User: The target is a YhcH/YjgK/YiaL family protein from Actinomycetes: MIIDTLDHRSRYADIPGLAEILDTIMGLGTDVEPGTIELAEEIGAVNIFSYDAADPEVKTQFEAHRRFADVHVVLEGEETIKLAALDALTPATEFDEETDFGLHKGPTTVTVNLQPGWFVVAFPNDAHLPGVWTDGPSRVLKAVGKLRVA
The starting binder is a nanobody, numbered sequentially along its chain: QVQLQESGGGLVQAGGSLTLSCAVSGLISSIKGMGWFRQAPGKEREFVAAIDWSSGKTYYTDSVKGRFTISRDNAKNTVFLQMNSLKPEDTAVYYCAASRNKNRFGLRRDYMYQYWGQGTQVTVSS

The two are predicted to dock like this:
Amino acid sequence: MIIDTLDHRSRYADIPGLAEILDTIMGLGTDVEPGTIELAEEIGAVNIFSYDAADPEVKTQFEAHRRFADVHVVLEGEETIKLAALDALTPATEFDEETDFGLHKGPTTVTVNLQPGWFVVAFPNDAHLPGVWTDGPSRVLKAVGKLRVA
Amino acid sequence: QVQLQESGGGLVQAGGSLTLSCAVSGLISSIKGMGWFRQAPGKEREFVAAIDWSSGKTYYTDSVKGRFTISRDNAKNTVFLQMNSLKPEDTAVYYCAASRNKNRFGLRRDYMYQYWGQGTQVTVSS
């Protein structure tokens, strides 16, 4: 996993496609409309959306992906993202190849307060539980890059 | 602006069937996908089914595969959820939702959907 500020993104220049995803996200204002920005096929896409961060007592399962790494950036607001090593978790669902998605249960290992100016990269072995509140209900404007790794 | 209105909920016995409908109006051209979600009391809202608007591909949560079918009627701007072989565990408020996001790899998450209906109650008695 990577957890760093956007100002330090040059540290990760050797990861194919990550700079393109981060540069795309950094070009977004807080007035951006929801939708998907498609990049080159070998790179991936950026999804833009808004939501109310969920109750961490209710949202408890980790998601994981096999073909893509997730690149999480909060454009406005804040959230908590929880992470764990995938091999330390138990599958809660069968993996869905069509949507590149599975849910997992188990203990949290890493907790990040994700604020504007930061990014998190979750690779396939980095199970993640994004979008829970930090200090009670909050609205989040989020960009999630889908970085192809397989 | 998109407006969604669910209908077809109610009380049904286990093993029975229901068809939910979702009428879609407003700026329909902005929609890239449609989904059904459900929420039981005290639980988080969970994904049930989705349909990709351009490809027509359908996706289901494991617990409903083979029992539920999502479909659309292009002439009426209506999305359906056919629910067969209903179980008490299917009892929930069912929501239809619409997404402006084109990427199928996010259609299983509720935060990918910008427009929501009011919900319709489905109660499955044993």
Where do they meet?

Advisor: The nanobody, mainly through CDR3, covers target strands carrying Phe49, Tyr51 and Phe68, and loops carrying acidic residues such as Glu33 and Asp96. Nothing here has been made or measured; all structures and binding effects are predictions.

User: How does Lys102Arg compare with the starting binder?

Advisor: It is predicted to outperform it, and becomes the parent sequence. This CDR3 residue keeps its backbone hydrogen bond to target Thr36, while arginine adds packing there and a salt bridge to Glu38, probably through its longer reach.

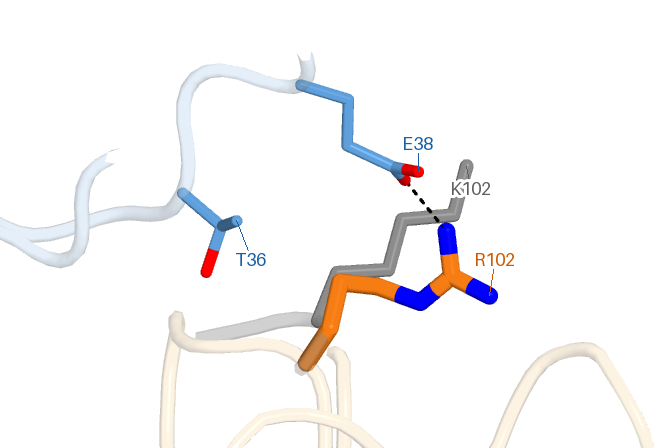
Lys102Arg beside target Thr36 and Glu38, with the old side chain gray, the new one orange and target residues blue. These views use one predicted model apiece and draw its polar contacts as dashes; the discussion ignores those that don't recur across predictions.

User: Does Tyr111Arg reduce affinity?

Advisor: Yes, predicted affinity falls, so the parent stays. The CDR3 tyrosine packs against target Phe49 and Tyr51. The variant has no reliable pose, leaving the cause uncertain.

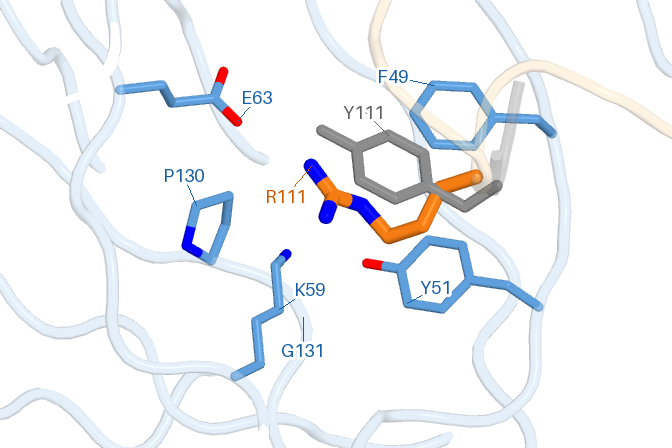
Tyr111Arg near target Phe49, Tyr51 and Lys59.

User: Does the binder attach better after Arg100Leu?

Advisor: No, it is modelled to attach about as before, and the change is dropped. Leucine at this CDR3 position still touches target Pro34 but loses the hydrogen bond to its backbone and the Glu33 salt bridge. New hydrogen bonds elsewhere may compensate.

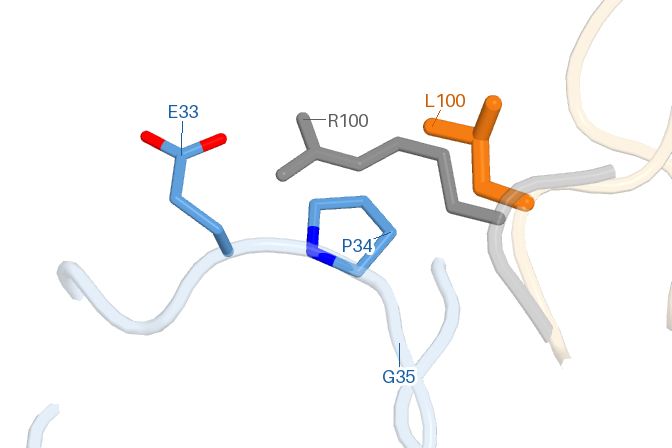
Arg100Leu near target Glu33 and Pro34.

User: Keep or cut Tyr59Met + Arg108Asn + Gln114Val?

Advisor: Cut; predicted binding worsens greatly. In the parent, CDR2's Tyr59 rests on target Glu98 and Thr99. In CDR3, Arg108 pairs with target Asp96 and contacts Thr99 and Phe101, while Gln114 touches Pro34. Losing that charge pair could matter, but no dependable pose emerges and no change is isolated.

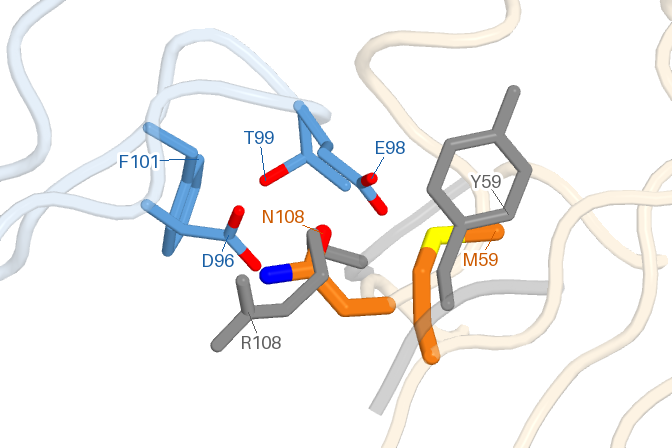
Arg108Asn and Tyr59Met near target Asp96, Glu98, Thr99 and Phe101.

User: How does Arg100Leu + Arg104Trp + Met112Lys compare with the parent?

Advisor: It falls far short in predicted affinity, has no settled pose and is discarded. Leu100 alone is tolerated, which points toward the other CDR3 changes. Tryptophan replaces an arginine near target Arg148, and lysine puts a charge where methionine packs on target Asn47 and Phe49.

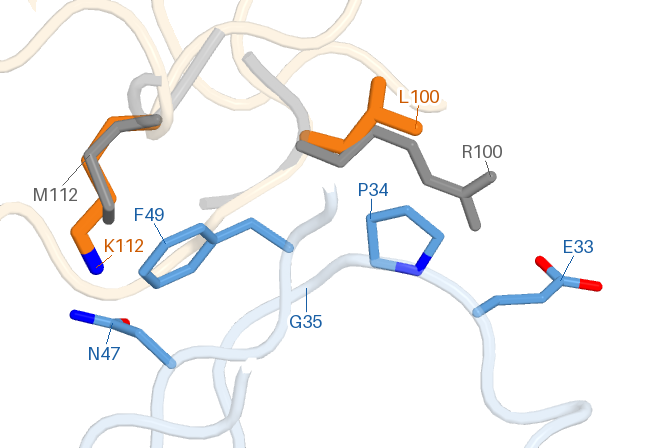
Arg100Leu and Met112Lys, laid onto the earlier pose, near target Glu33, Pro34, Asn47 and Phe49.

User: Does Arg102Lys + Phe105Trp reduce affinity?

Advisor: Yes, in the prediction, so neither stays. Lysine gives up the bridge to target Glu38. Tryptophan at CDR3 position 105 keeps phenylalanine's contacts with target Ala45, Phe68 and Lys146, but loses Thr36, Glu38 and the backbone hydrogen bond to Asn47. Undoing the first round's gain could alone explain the drop.

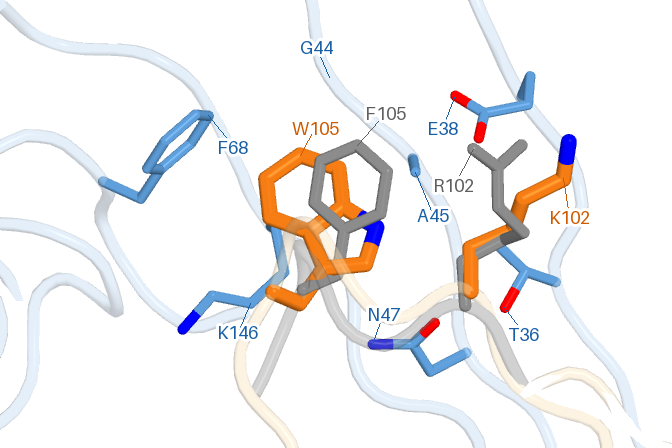
Phe105Trp and Arg102Lys among target Thr36, Glu38, Ala45, Asn47 and Phe68.

User: Does Arg102Pro make it attach better?

Advisor: No, it is expected to attach far less well and is rejected. No pose is trustworthy, but proline cannot bridge to target Glu38, and its constrained backbone, lacking an amide hydrogen, may disrupt the bond to Thr36.

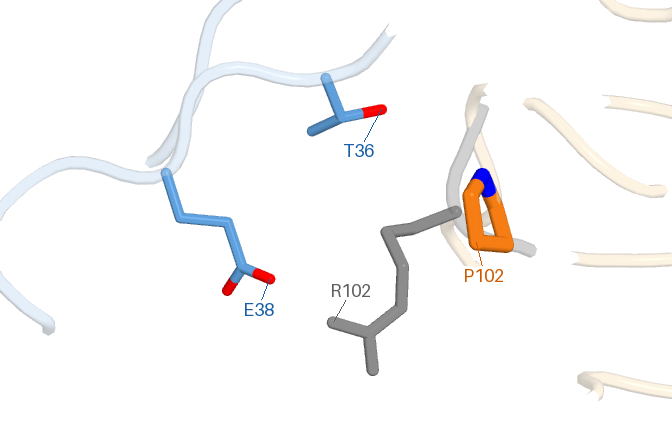
Arg102Pro, laid onto the earlier pose, beside target Thr36 and Glu38.

User: What is the call on Leu107Ala + Tyr111Arg?

Advisor: Keep; predicted binding improves, making this the parent. Arg111 preserves the packing on target Phe49 and Tyr51 and adds a hydrogen bond to the Gly131 backbone, despite nearby positive Lys59. Neither residue at CDR3 position 107 steadily touches the target. Since Arg111 alone fares worse, alanine may help the loop accommodate it.

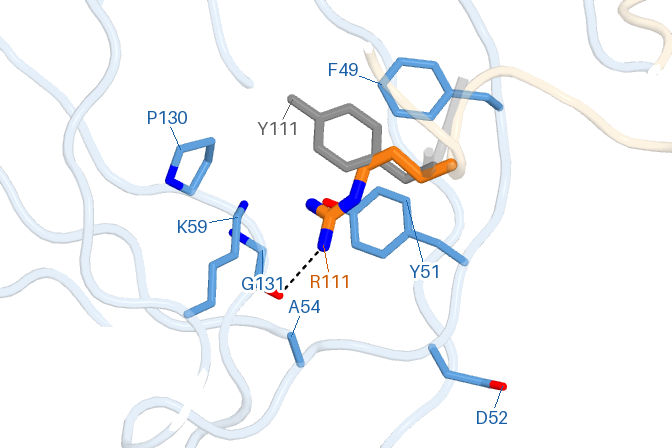
Tyr111Arg among target Phe49, Tyr51, Lys59 and Gly131.

User: How does Phe105Tyr measure up?

Advisor: Its computed affinity falls far short, so the parent stands. The ring keeps target Phe68 but trades Ala45 and Lys146 for Thr99 and Asp100. Binder Arg104 loses a bridge to Glu38 and Arg111 its bond to Gly131, suggesting the loop shifts.

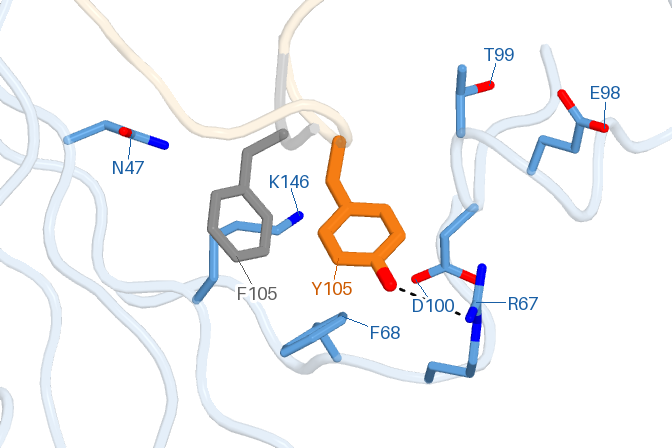
Phe105Tyr near target Phe68, Thr99, Asp100 and Lys146.

User: Does Arg100Leu + Met112Ile weaken binding?

Advisor: Yes, predicted binding drops sharply, with no credible pose, and both are dropped. Leucine forfeits the bridge to target Glu33, a loss tolerated in an earlier parent. Isoleucine, branched near the backbone, may fit Asn47 and Phe49 less well than methionine, though it is not tried alone.

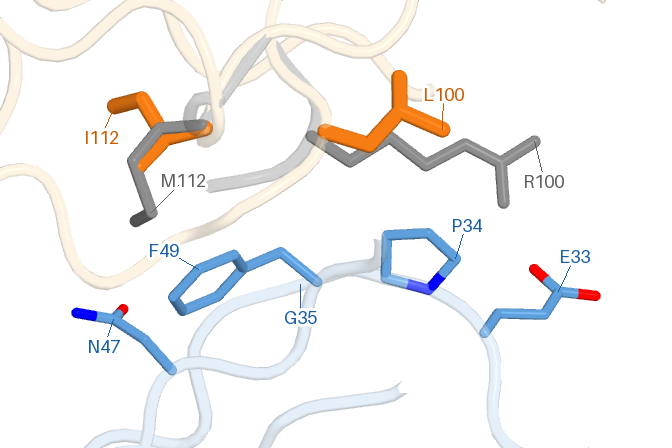
Arg100Leu and Met112Ile, laid onto the earlier pose, near target Glu33, Pro34, Asn47 and Phe49.

User: Does it attach better with Lys32Asn + Phe105Tyr + Met112Leu?

Advisor: Yes, far better in the model, and this becomes the parent. Tyr105 holds phenylalanine's contacts with target Ala45, Phe68 and Lys146, adding Thr36, Glu38 and a backbone hydrogen bond to Asn47. Leu112 packs on Asn47 and Phe49 as methionine does, and CDR1 position 32 makes no lasting contact either way. Binder Lys65 and Arg104 gain bridges to Glu98 and Glu41, respectively. Tyrosine alone fares poorly, so it apparently needs one or both companions.

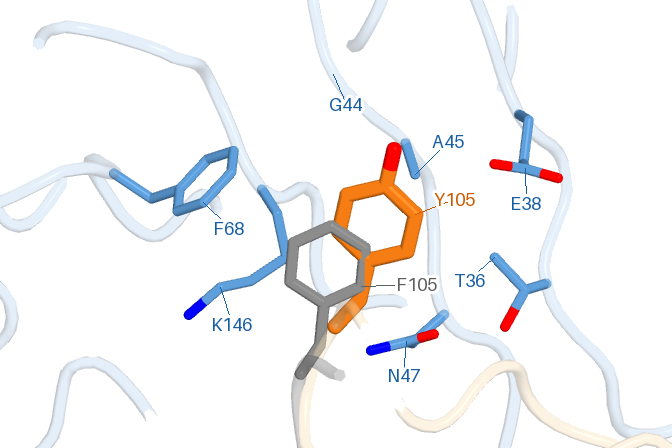
Phe105Tyr among target Thr36, Glu38, Ala45, Asn47, Phe68 and Lys146.

User: Keep or cut Gln114Trp?

Advisor: Cut; computed binding worsens greatly. Glutamine lies against target Pro34, where tryptophan may be too bulky, though the pose is too uncertain to show it.

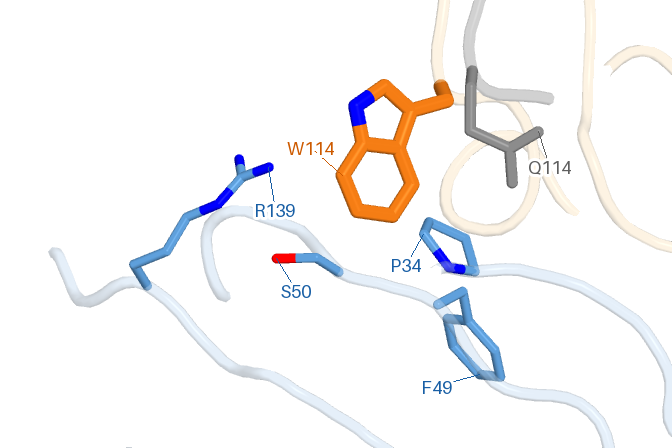
Gln114Trp near target Pro34 and Phe49.

User: How does Arg111Thr compare?

Advisor: It is predicted to fall short, so arginine stays. Threonine still touches target Phe49 and Tyr51 but loses the packing and hydrogen bond at Gly131. That reach seems worth more than escaping the like charge of Lys59.

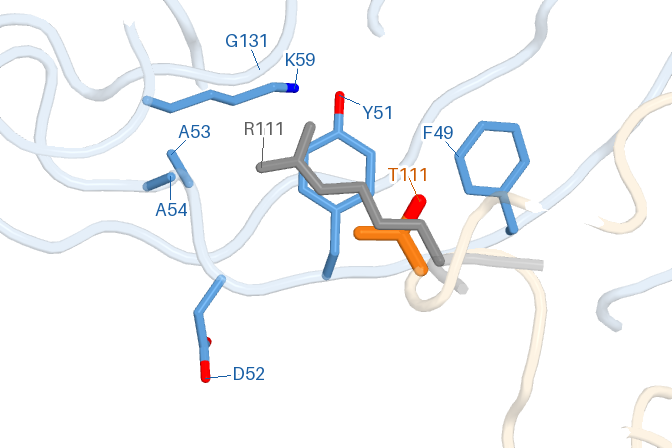
Arg111Thr near target Phe49, Tyr51, Lys59 and Gly131.

User: Does Asn101Ile + Arg104Thr reduce affinity?

Advisor: Yes, the predicted loss is large, and the parent stays. CDR3's Asn101 hydrogen bonds to target Asn47 and the backbones of Gly35 and Ile48; isoleucine only packs, on Gly35, Asn47 and Phe49. Threonine loses Arg104's bridges to Glu38 and Glu41 and makes no steady contact. Either loss could be responsible.

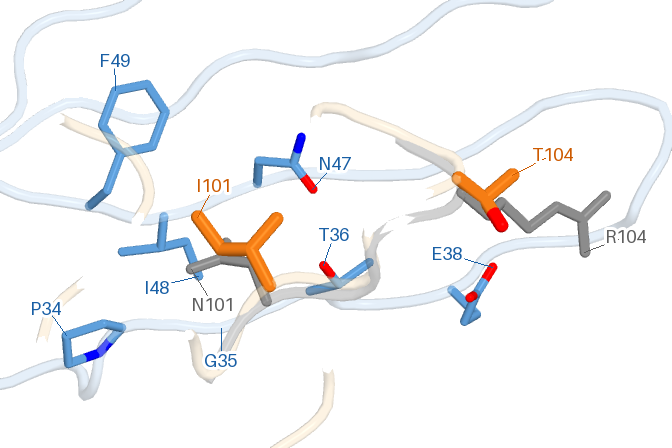
Asn101Ile and Arg104Thr near target Gly35, Glu38, Asn47 and Ile48.

User: Does Tyr105Gln improve attachment?

Advisor: No, modelled attachment is much poorer, so tyrosine stays. The variant finds no convincing pose; glutamine probably cannot replace a broad ring against target Ala45, Phe68 and Lys146.

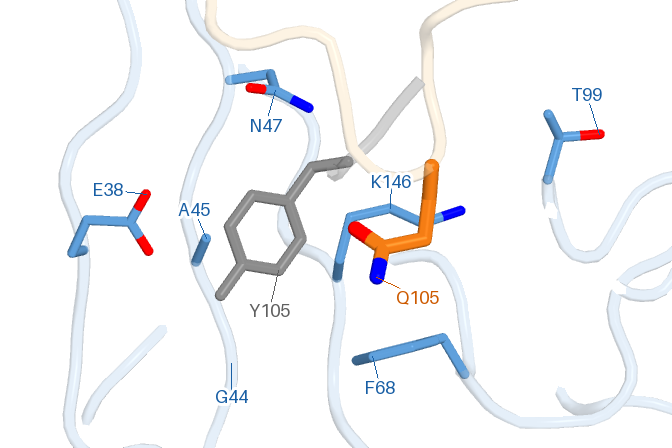
Tyr105Gln near target Ala45, Phe68 and Lys146.

User: And the call on Arg100Phe + Asn101Val?

Advisor: Cut; expected binding is far worse. Phenylalanine keeps only the packing on target Pro34, losing the hydrogen bond there and the Glu33 bridge. Valine packs like isoleucine and sheds the same hydrogen bonds. That shared loss suggests Asn101 matters, although neither round isolates it.

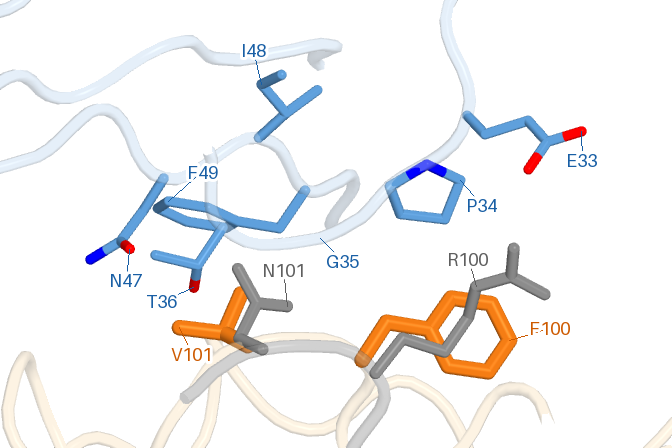
Asn101Val and Arg100Phe near target Glu33, Pro34, Gly35, Asn47 and Ile48.

User: Which design is best overall?

Advisor: The one carrying Lys32Asn + Lys102Arg + Phe105Tyr + Leu107Ala + Tyr111Arg + Met112Leu, predicted to bind far better than the start, with a confidently modelled interface: QVQLQESGGGLVQAGGSLTLSCAVSGLISSINGMGWFRQAPGKEREFVAAIDWSSGKTYYTDSVKGRFTISRDNAKNTVFLQMNSLKPEDTAVYYCAASRNRNRYGARRDRLYQYWGQGTQVTVSS

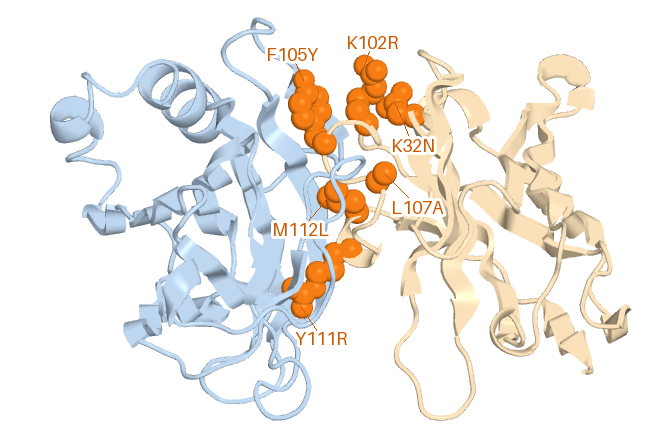
The final complex, target pale blue and binder pale orange, with side chains that differ from the start as orange spheres.

User: What does this target want from a binder?

Advisor: The predictions favor a CDR3 that combines charge pairs with close packing. Binder arginines at 102, 104 and 108 meet target Glu38, Glu41 and Asp96, while Arg100's bridge to Glu33 looks more dispensable. Position 101 appears to need asparagine's hydrogen bonds, 105 an aromatic ring against Phe68, and 112 methionine or leucine against Phe49. Arginine at 111 reaches Gly131.

Context matters: Arg111 is favored with Ala107, and Tyr105 with Asn32 and Leu112. The predictions disfavor proline at 102, glutamine at 105, threonine at 111, tryptophan at 114 and, less certainly, branched hydrophobic residues at 101 and lysine or isoleucine at 112.